A binder to a peptidyl-prolyl cis-trans isomerase faces a mixed chemical problem. The site combines a hollow lined with aromatic and aliphatic side chains, an exposed strand edge, and polar loops. Covering the oily parts is generally favorable, but any polar group that loses its water needs a new hydrogen-bond partner.

The target's sequence is: MNGMKVETLKQGSGEESKNGDTVNVHYTGTLEDGTKFDSSVDRNQPFSFTLGAGQVIKGWDLGVLGMKIGEKRKLTIPSDLGYGSTGTPGGPIPPNATLIFEVELLGINN

The starting binder, a nanobody, is: QVQLVETGGGLVQPGGSLRLSCTASGFTVSKNEMTWYRQAPGKQRELVAVINALDGSTNYTDSVRGRFTISRDNTKNMVYLQMNSLKPEDTAVYYCNVPLSPSWGQGTQVTVSS

Predicted structure:
């Protein structure tokens, strides 16, 4: 309902992630033209954050909620749930960018 | 609201050392993966070092591996970047952040010049 598209790419199992959980993911982010701007996979280092706490862009707090371990989602995040009209000055994300993420949930509270 | 304040930058000769500090407010360092980035003039911001929230493991971009060390002090809610064997190529503004954070601090300037 917030203009974000969520697609399940791979089913997970077990309990769902909840707000307040520390979640561990792998992700790859691209722009609409396919340009990769970030990837935890490329660093070989899973990314962990507190879900629902505003530590990440809003599209992530909304789009990772409810994932099960092993689940992979494709998130298409409009700019108002991403970096807005500002983008990341000096960084790879231009103003008003739609962001595409593939996110795999690796763990919850581990 | 989340704020990150970077300090500890300065002018140093090649081969020197600096320790950068990141003071975080509005979130808990021990619960979040913390990353140091840098941006040289005219270049895109790049990842430098990461410390994982779950197991404390660290990773580095190849150009700094073996020279830089990321660490954290959970009791002070702080993250550090120890920079040794500095090279002119390390000259940049350094930022700490969590990946995918909606905001950035002002950064701290590191200048390596003979």
């Amino acid at each position: 309902m917030n203009g974000m598209k969520v697609e399940t790419l791979k089913q997970g199992s077990g309990e769902e992630s909840k707000n307040g959980d520390t979640v561990n993911v792998h992700y790859t982010g691209t722009l609409e033209d396919g340009t990769k701007f970030d990837s935890s996979v490329d660093r070989n280092q899973p990314f962990s954050f507190t879900l629902g706490a505003g530590q990440v862009i809003k599209g992530w707090d909304l789009g990772v909620l409810g994932m099960k371990i092993g689940e992979k989602r494709k998130l298409t995040i409009p700019s108002d749930l991403g970096y807005g009209s500002t983008g990341t000055p000096g960084g790879p994300i231009p103003p008003n960018a739609t962001l595409i993420f593939e996110v795999e949930l690796l763990g919850i509270n581990n | 609201q989340v704020q990150l304040v970077e300090t500890g930058g300065g002018l140093v000769q090649p081969g020197g050392s600096l320790r950068l500090s990141c003071t975080a407010s509005g979130f808990t360092v021990s619960k979040n993966e913390m990353t140091w980035y840098r941006q040289a003039p005219g270049k895109q911001r790049e990842l430098v070092a990461v410390i994982n929230a779950l197991d404390g493991s660290t990773n580095y971009t190849d150009s700094v591996r073996g020279r830089f060390t990321i660490s954290r002090d959970n009791t002070k809610n702080m993250v550090y970047l120890q920079m040794n064997s500095l090279k002119p190529e390390d000259t940049a503004v350094y930022y700490c952040n969590v990946p995918l954070s909606p905001s950035w601090g002002q950064g701290t300037q590191v200048t390596v010049s003979s």

Residues are numbered sequentially along each chain, not by an antibody scheme. Every structure and every effect on binding here is a computational prediction, not a measurement. Each step is compared with the template, the best design so far.

In what direction, if any, would replacing the binder's Phe27 with Thr, Glu33 with Asp and Val98 with Ala move predicted binding? Sharply upward. In CDR1, Phe27 lies against target Gln55, whereas Thr27 hydrogen-bonds to it. Asp33 keeps the glutamate's contacts with target Phe47 and Ser48, including a main-chain pairing with Ser48, and adds another hydrogen bond to that residue's backbone. Ala98 gives up the valine's contact with target Phe47. Nearby, binder Gly26 gains a backbone bond to target Gln55, and binder Asn32 engages target Phe49 and Thr50. Smaller side chains may let CDR1 settle closer, though no single replacement can take the credit. This variant becomes the template.

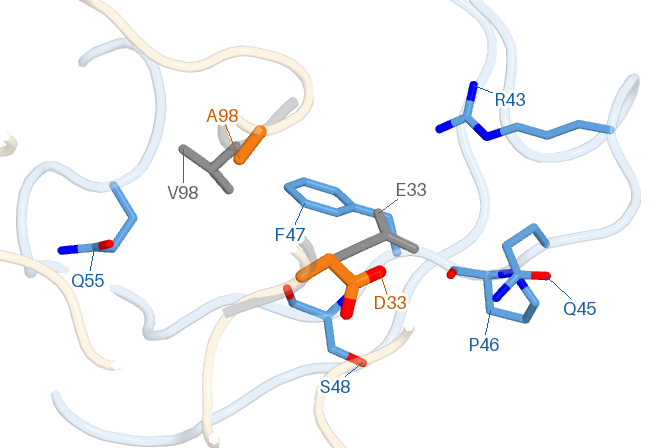
Glu33 to Asp and Val98 to Ala near target Phe47, Ser48 and Gln55, with old side chains gray, new ones orange and target residues blue. In every panel, a dashed line is a polar contact in that particular model; a bond that most other predictions lack is treated as absent in the text.

Up, down or flat: how do Asp33 to Gln, Ala53 to Asn and Ser101 to Ala affect modelled binding? Far down. In the template, Asp33 bonds to target Ser48, Ala53 grazes the same residue, and the backbone of Ser101 bonds to target Tyr83. The variant cannot be placed reliably, so its contacts are unknown. Glutamine may be too long to copy the aspartate's bond. The template stays.

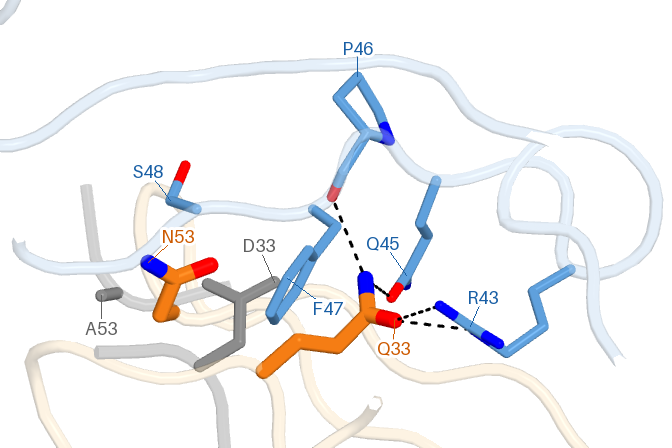
Asp33 to Gln and Ala53 to Asn beside target Pro46, Phe47 and Ser48.

How would you characterise the impact of Asp33 to Leu, Ser57 to Thr and Leu100 to Val on the bound state? It is predicted to be strongly destabilised. Leu33 touches target Gln45 and abandons the Ser48 strand, while Thr57 loses the serine's hydrogen bond to Gln45. Val100 still occupies the hollow, among target Tyr27, Val56 and Trp60, but lacks the leucine's contact with Phe101 and backbone bond to Tyr83. Binder Asn32 also loses contacts, suggesting that CDR1 is dislodged. None of these replacements is kept.

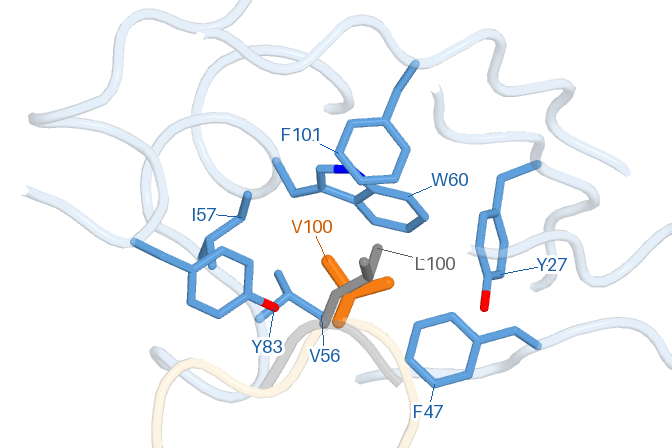
Leu100 to Val among target Tyr27, Val56, Trp60, Tyr83 and Phe101.

Would Thr27 to Ser, Leu100 to Trp and Ser101 to Leu be a gain or a loss for predicted binding? A large loss, and the template stands. No dependable arrangement of the complex emerges. Serine could in principle keep the threonine's bond to target Gln55, so suspicion falls on CDR3, where tryptophan may overfill the space that leucine occupies beside target Trp60 and Phe101.

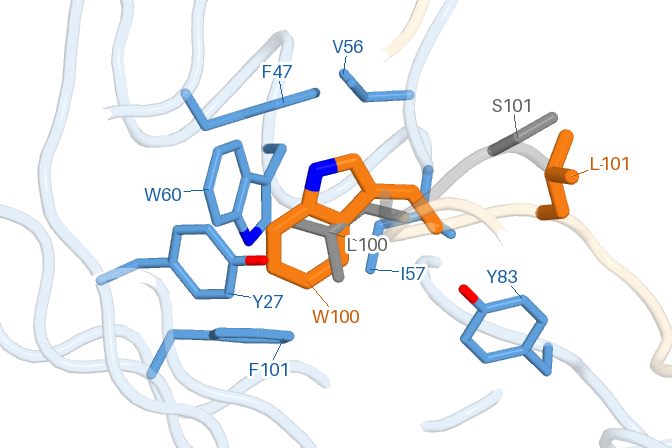
Leu100 to Trp and Ser101 to Leu near target Val56, Trp60, Tyr83 and Phe101.

Which way would Asp33 to Ser, Asn52 to Ser and Leu54 to Arg move computed binding? Downward. Ser33 preserves both kinds of hydrogen bond to the backbone of target Ser48, though it no longer packs against that residue. In CDR2, Ser52 rests on target Gln45 in place of the asparagine's bonds to Pro46 and Ser48. Leu54 lies against target Thr22, Ser48 and Asn109, whereas arginine only skims the surface. The cost may be spread over these losses, and the template is unchanged.

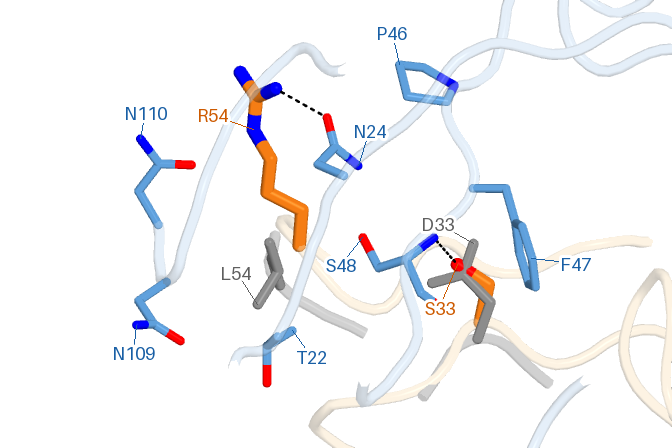
Asp33 to Ser and Leu54 to Arg near target Thr22, Asn24, Ser48 and Asn109.

Is expected binding up, down or flat after Gly26 to Ala, Asn52 to Thr and Pro102 to Leu? Steeply down, so the template holds. The original residues supply a backbone bond to target Gln55, bonds to target Pro46 and Ser48, and packing on target Val56, respectively. The variant has no trustworthy placement to compare. Glycine permits unusual backbone angles and proline restricts them, so replacing both may reshape the loops.

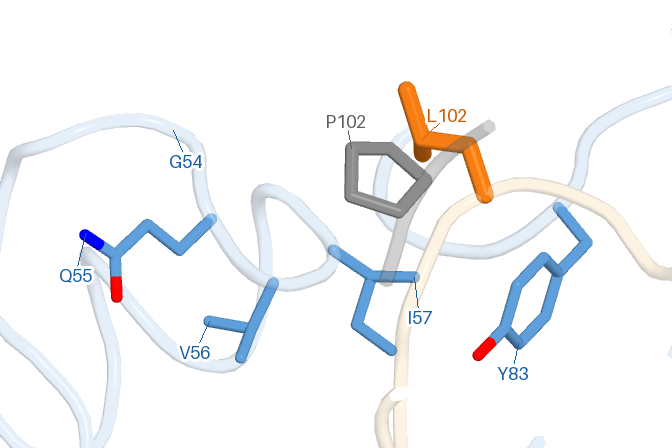
Pro102 to Leu beside target Val56, Ile57 and Tyr83.

What do Gly26 to Glu and Asp33 to Lys do to the modelled bound state? They greatly destabilise it, and both are dropped. The binder's position becomes uncertain. Lysine is long and positive and cannot accept a hydrogen bond from the target's Ser48 backbone as aspartate can, while glutamate may crowd the glycine's approach to target Gln55.

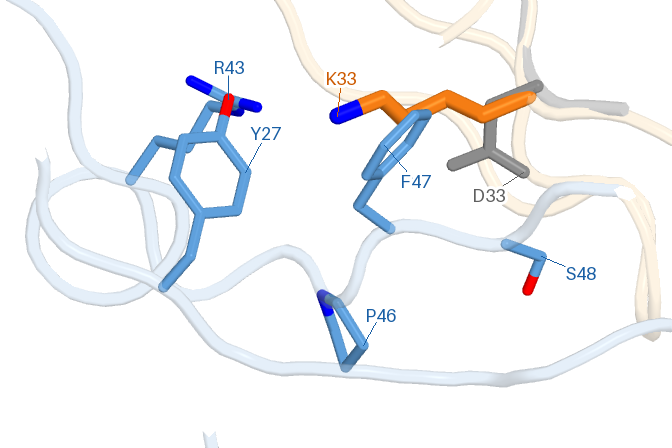
Asp33 to Lys, laid onto the template's pose, near target Arg43, Phe47 and Ser48.

Would Thr27 to Phe and Asp33 to Glu bring a gain or a loss? A large predicted loss. Phe27 again leans on target Gln55 without a hydrogen bond. Glu33 keeps the main-chain pairing with target Ser48 and even forms a salt bridge with target Arg43, but loses the extra bond to the Ser48 backbone. Because this step restores two starting residues while retaining Ala98, it shows that Thr27, Asp33 or both matter in their own right. A new salt bridge need not mean a better interface, and the template remains.

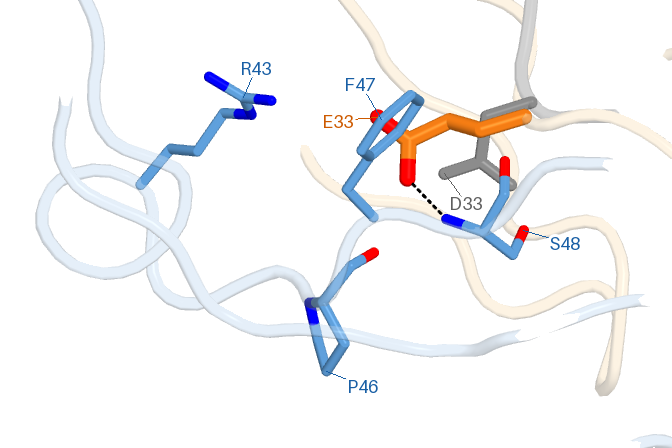
Asp33 to Glu beside target Arg43, Phe47 and Ser48.

In what direction would Pro99 to Asn and Ser101 to Asn shift predicted binding? Downward. Asn99 keeps the proline's contact with target Phe47 and adds a hydrogen bond to target Tyr27. Asn101 trades the backbone bond to target Tyr83 for bonds to the backbones of Gly54 and Gln55, and binder Pro102 moves from target Val56 to Tyr83. The new bonds may not repay the cost of burying amides and loosening the loop. Neither replacement is carried forward.

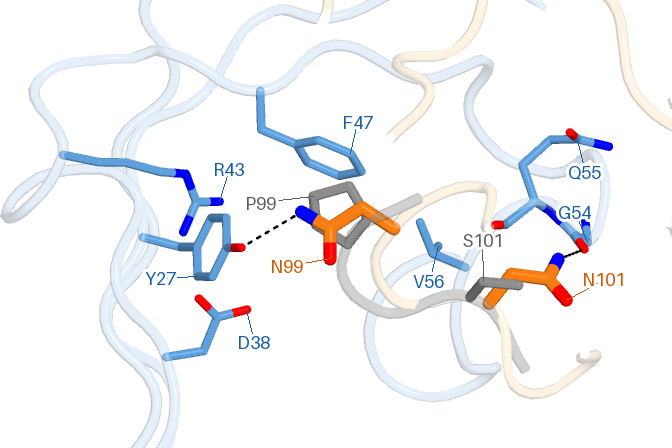
Pro99 to Asn and Ser101 to Asn near target Tyr27, Phe47, Gly54 and Gln55.

Up, down or flat: where does computed binding go with Asn52 to Leu and Asn59 to His? Up. Asn52 bonds to target Pro46 and Ser48, and Asn59 to the backbone of target Arg43. Their successors both pack against target Gln45, and His59 also hydrogen-bonds to it. Elsewhere, binder Lys31 gains a backbone bond to target Thr22 and binder Pro102 reaches target Ile57, while a few contacts lapse, including the bond from binder Gly26. Covering the glutamine's carbon chain while satisfying its amide plausibly outweighs the losses. The pair enters the template together.

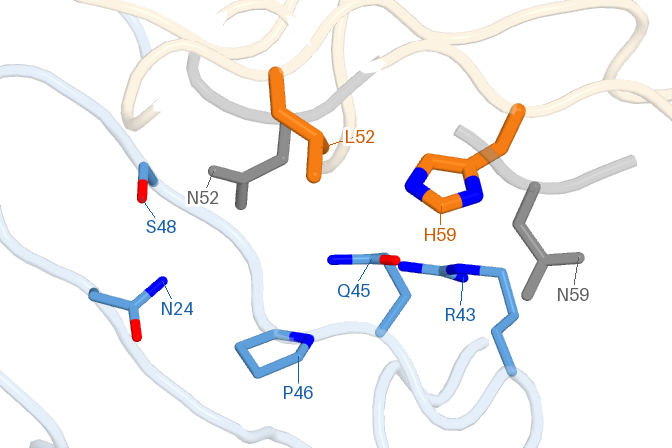
Asn52 to Leu and Asn59 to His around target Arg43, Gln45, Pro46 and Ser48.

How does the bound state respond to Thr27 to Phe and Asp33 to Gln? It is heavily destabilised in the prediction, with no credible docking. Phenylalanine has no hydroxyl to offer target Gln55, and glutamine reaches farther than aspartate at the target's Ser48 strand. The result echoes the earlier Phe27 and Glu33 pair, again without separating the positions. The template is retained.

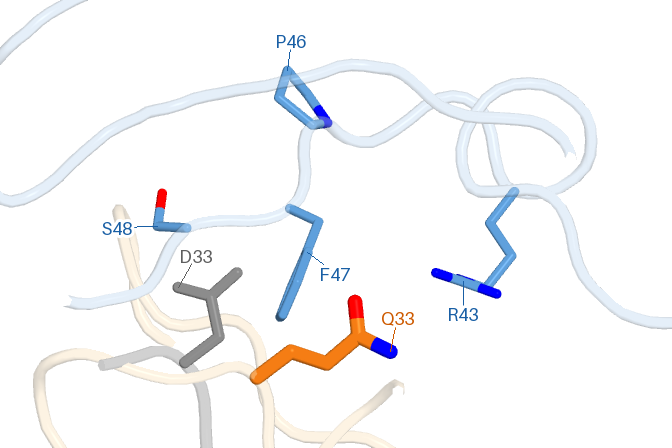
Asp33 to Gln near target Arg43, Pro46, Phe47 and Ser48.

Are Leu52 to Val and Leu100 to Phe a gain or a loss for modelled binding? A large loss. The shorter Val52 loses hold of target Gln45. Phe100 stays in the hollow with its backbone bonds to target Ile57 and Tyr83, reaching target Phe37 and Asp38 but leaving Val56. Binder Pro102 also slips off Ile57. The ring can evidently be accommodated, so the harm may come from shifted CDR3 packing, the lost Gln45 contact, or both. The template keeps its leucines.

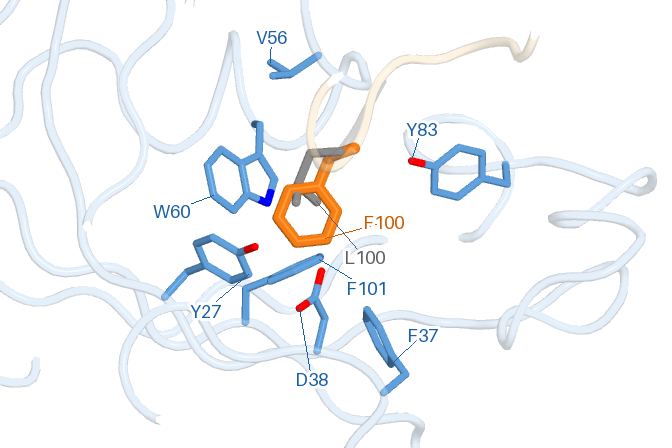
Leu100 to Phe among target Tyr27, Phe37, Asp38, Val56 and Trp60.

Which way, if any, would Asp33 to Asn and Leu100 to Tyr push expected binding? Far downward, and the variant is set aside. Without a reliable complex, explanations are tentative. Asparagine matches the aspartate's size at target Ser48 but swaps an acceptor oxygen for a donor group, while tyrosine brings bulk and a hydroxyl to a largely oily hollow.

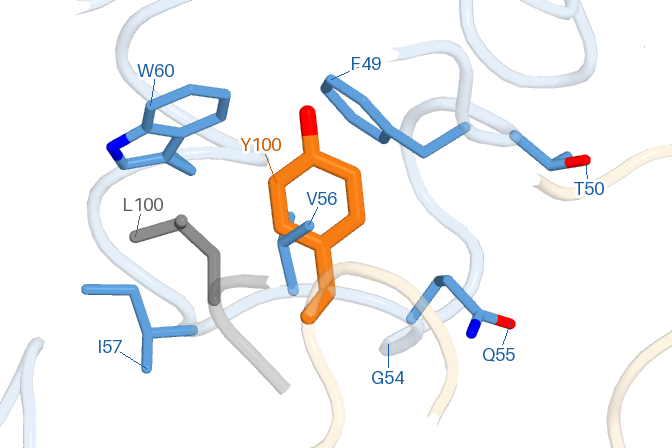
Leu100 to Tyr, laid onto the template's pose, with target Val56, Ile57 and Trp60.

Do Thr27 to Val, Ala98 to Thr and Pro102 to Lys leave predicted binding up, down or flat? Sharply down, with the binder's placement unresolved. Valine mimics the threonine's shape but cannot make its side-chain bond to target Gln55. Thr98 adds bulk where alanine just brushes that glutamine, and lysine puts a charge where proline covers target Val56 and Ile57. Any of these could contribute, and the template stays.

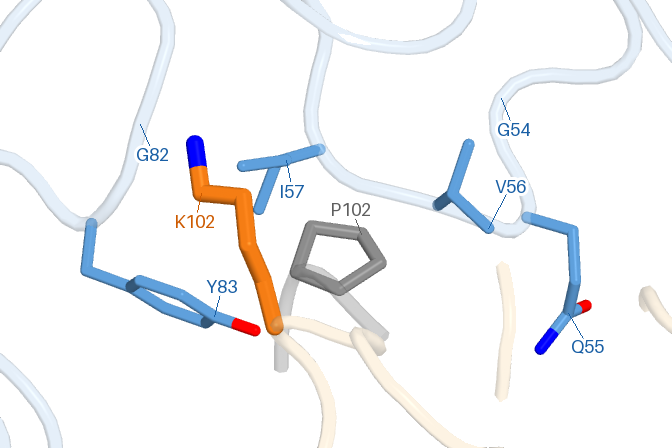
Pro102 to Lys near target Val56, Ile57 and Tyr83.

How would you describe the effect of Pro99 to Asn and Pro102 to Phe on the computed bound state? It is severely destabilised. The template's prolines rest on target Phe47 and on Val56 and Ile57, whereas the variant finds no convincing fit. Since they flank binder Leu100, their rigidity may help present it to the hollow. Both prolines are kept.

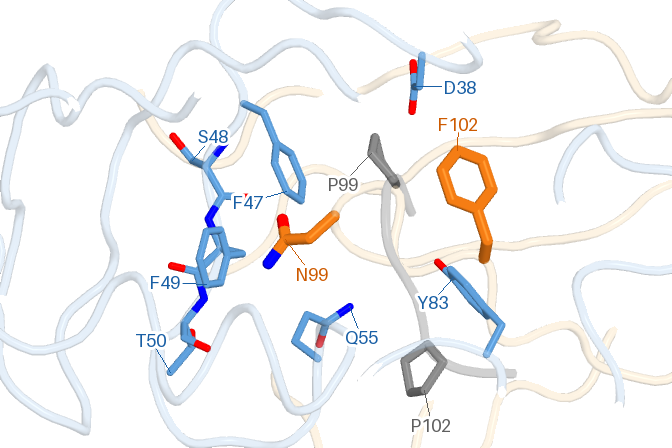
Pro99 to Asn and Pro102 to Phe, laid onto the template's pose, with target Phe47, Gln55 and Tyr83.

Would Lys31 to Tyr and Leu54 to Phe be a gain or a loss for predicted binding? A large loss, so neither is adopted. Tyr31 loses the backbone bond to target Thr22 and makes only glancing contacts. Leu54 lightly touches target Asn24, Ser48 and Asn109, but Phe54 finds no lasting partner. Binder Gln39, in the framework, also lets go of target Gly90, suggesting that the rings tilt the whole nanobody.

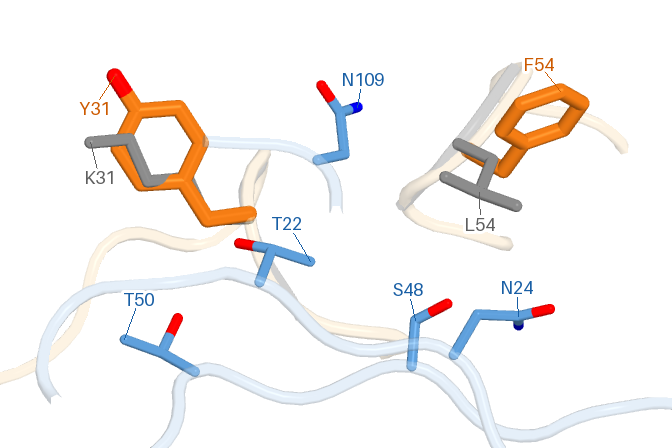
Lys31 to Tyr and Leu54 to Phe near target Thr22, Asn24, Ser48 and Thr50.

The best design overall carries Phe27 to Thr, Glu33 to Asp, Asn52 to Leu, Asn59 to His and Val98 to Ala. Its interface is confidently modelled, and it is predicted to bind far better than the start.

Its sequence is: QVQLVETGGGLVQPGGSLRLSCTASGTTVSKNDMTWYRQAPGKQRELVAVILALDGSTHYTDSVRGRFTISRDNTKNMVYLQMNSLKPEDTAVYYCNAPLSPSWGQGTQVTVSS

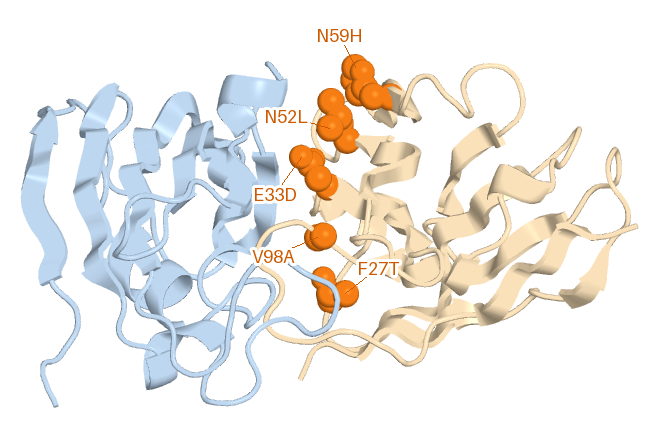
The whole final complex, with the target pale blue, the binder pale orange and side chains that differ from the start as orange spheres.

The predictions favor a binder that seats Leu100 among target Tyr27, Val56, Trp60 and Phe101, with CDR3 backbone bonds to target Ile57 and Tyr83 and prolines at binder positions 99 and 102. Around the hollow they favor compact polar CDR1 side chains: Thr27 for target Gln55, Asn32 for target Thr50, and Asp33 for the target's Ser48 backbone. In CDR2 they favor Leu52 and His59 together on target Gln45, while framework Gln39 and Arg45 hold the target loop at Pro89 and Gly90.

Because replacements come in groups, the warnings about individual positions are inferences. Designs fare worse in prediction when they put an aromatic ring or a shorter side chain at binder position 100, trade away Asp33 or the CDR3 prolines, remove the hydroxyl at 27, or add rings at 31 and 54. An added hydrogen bond or salt bridge should always be weighed against the backbone bonds and packing it displaces.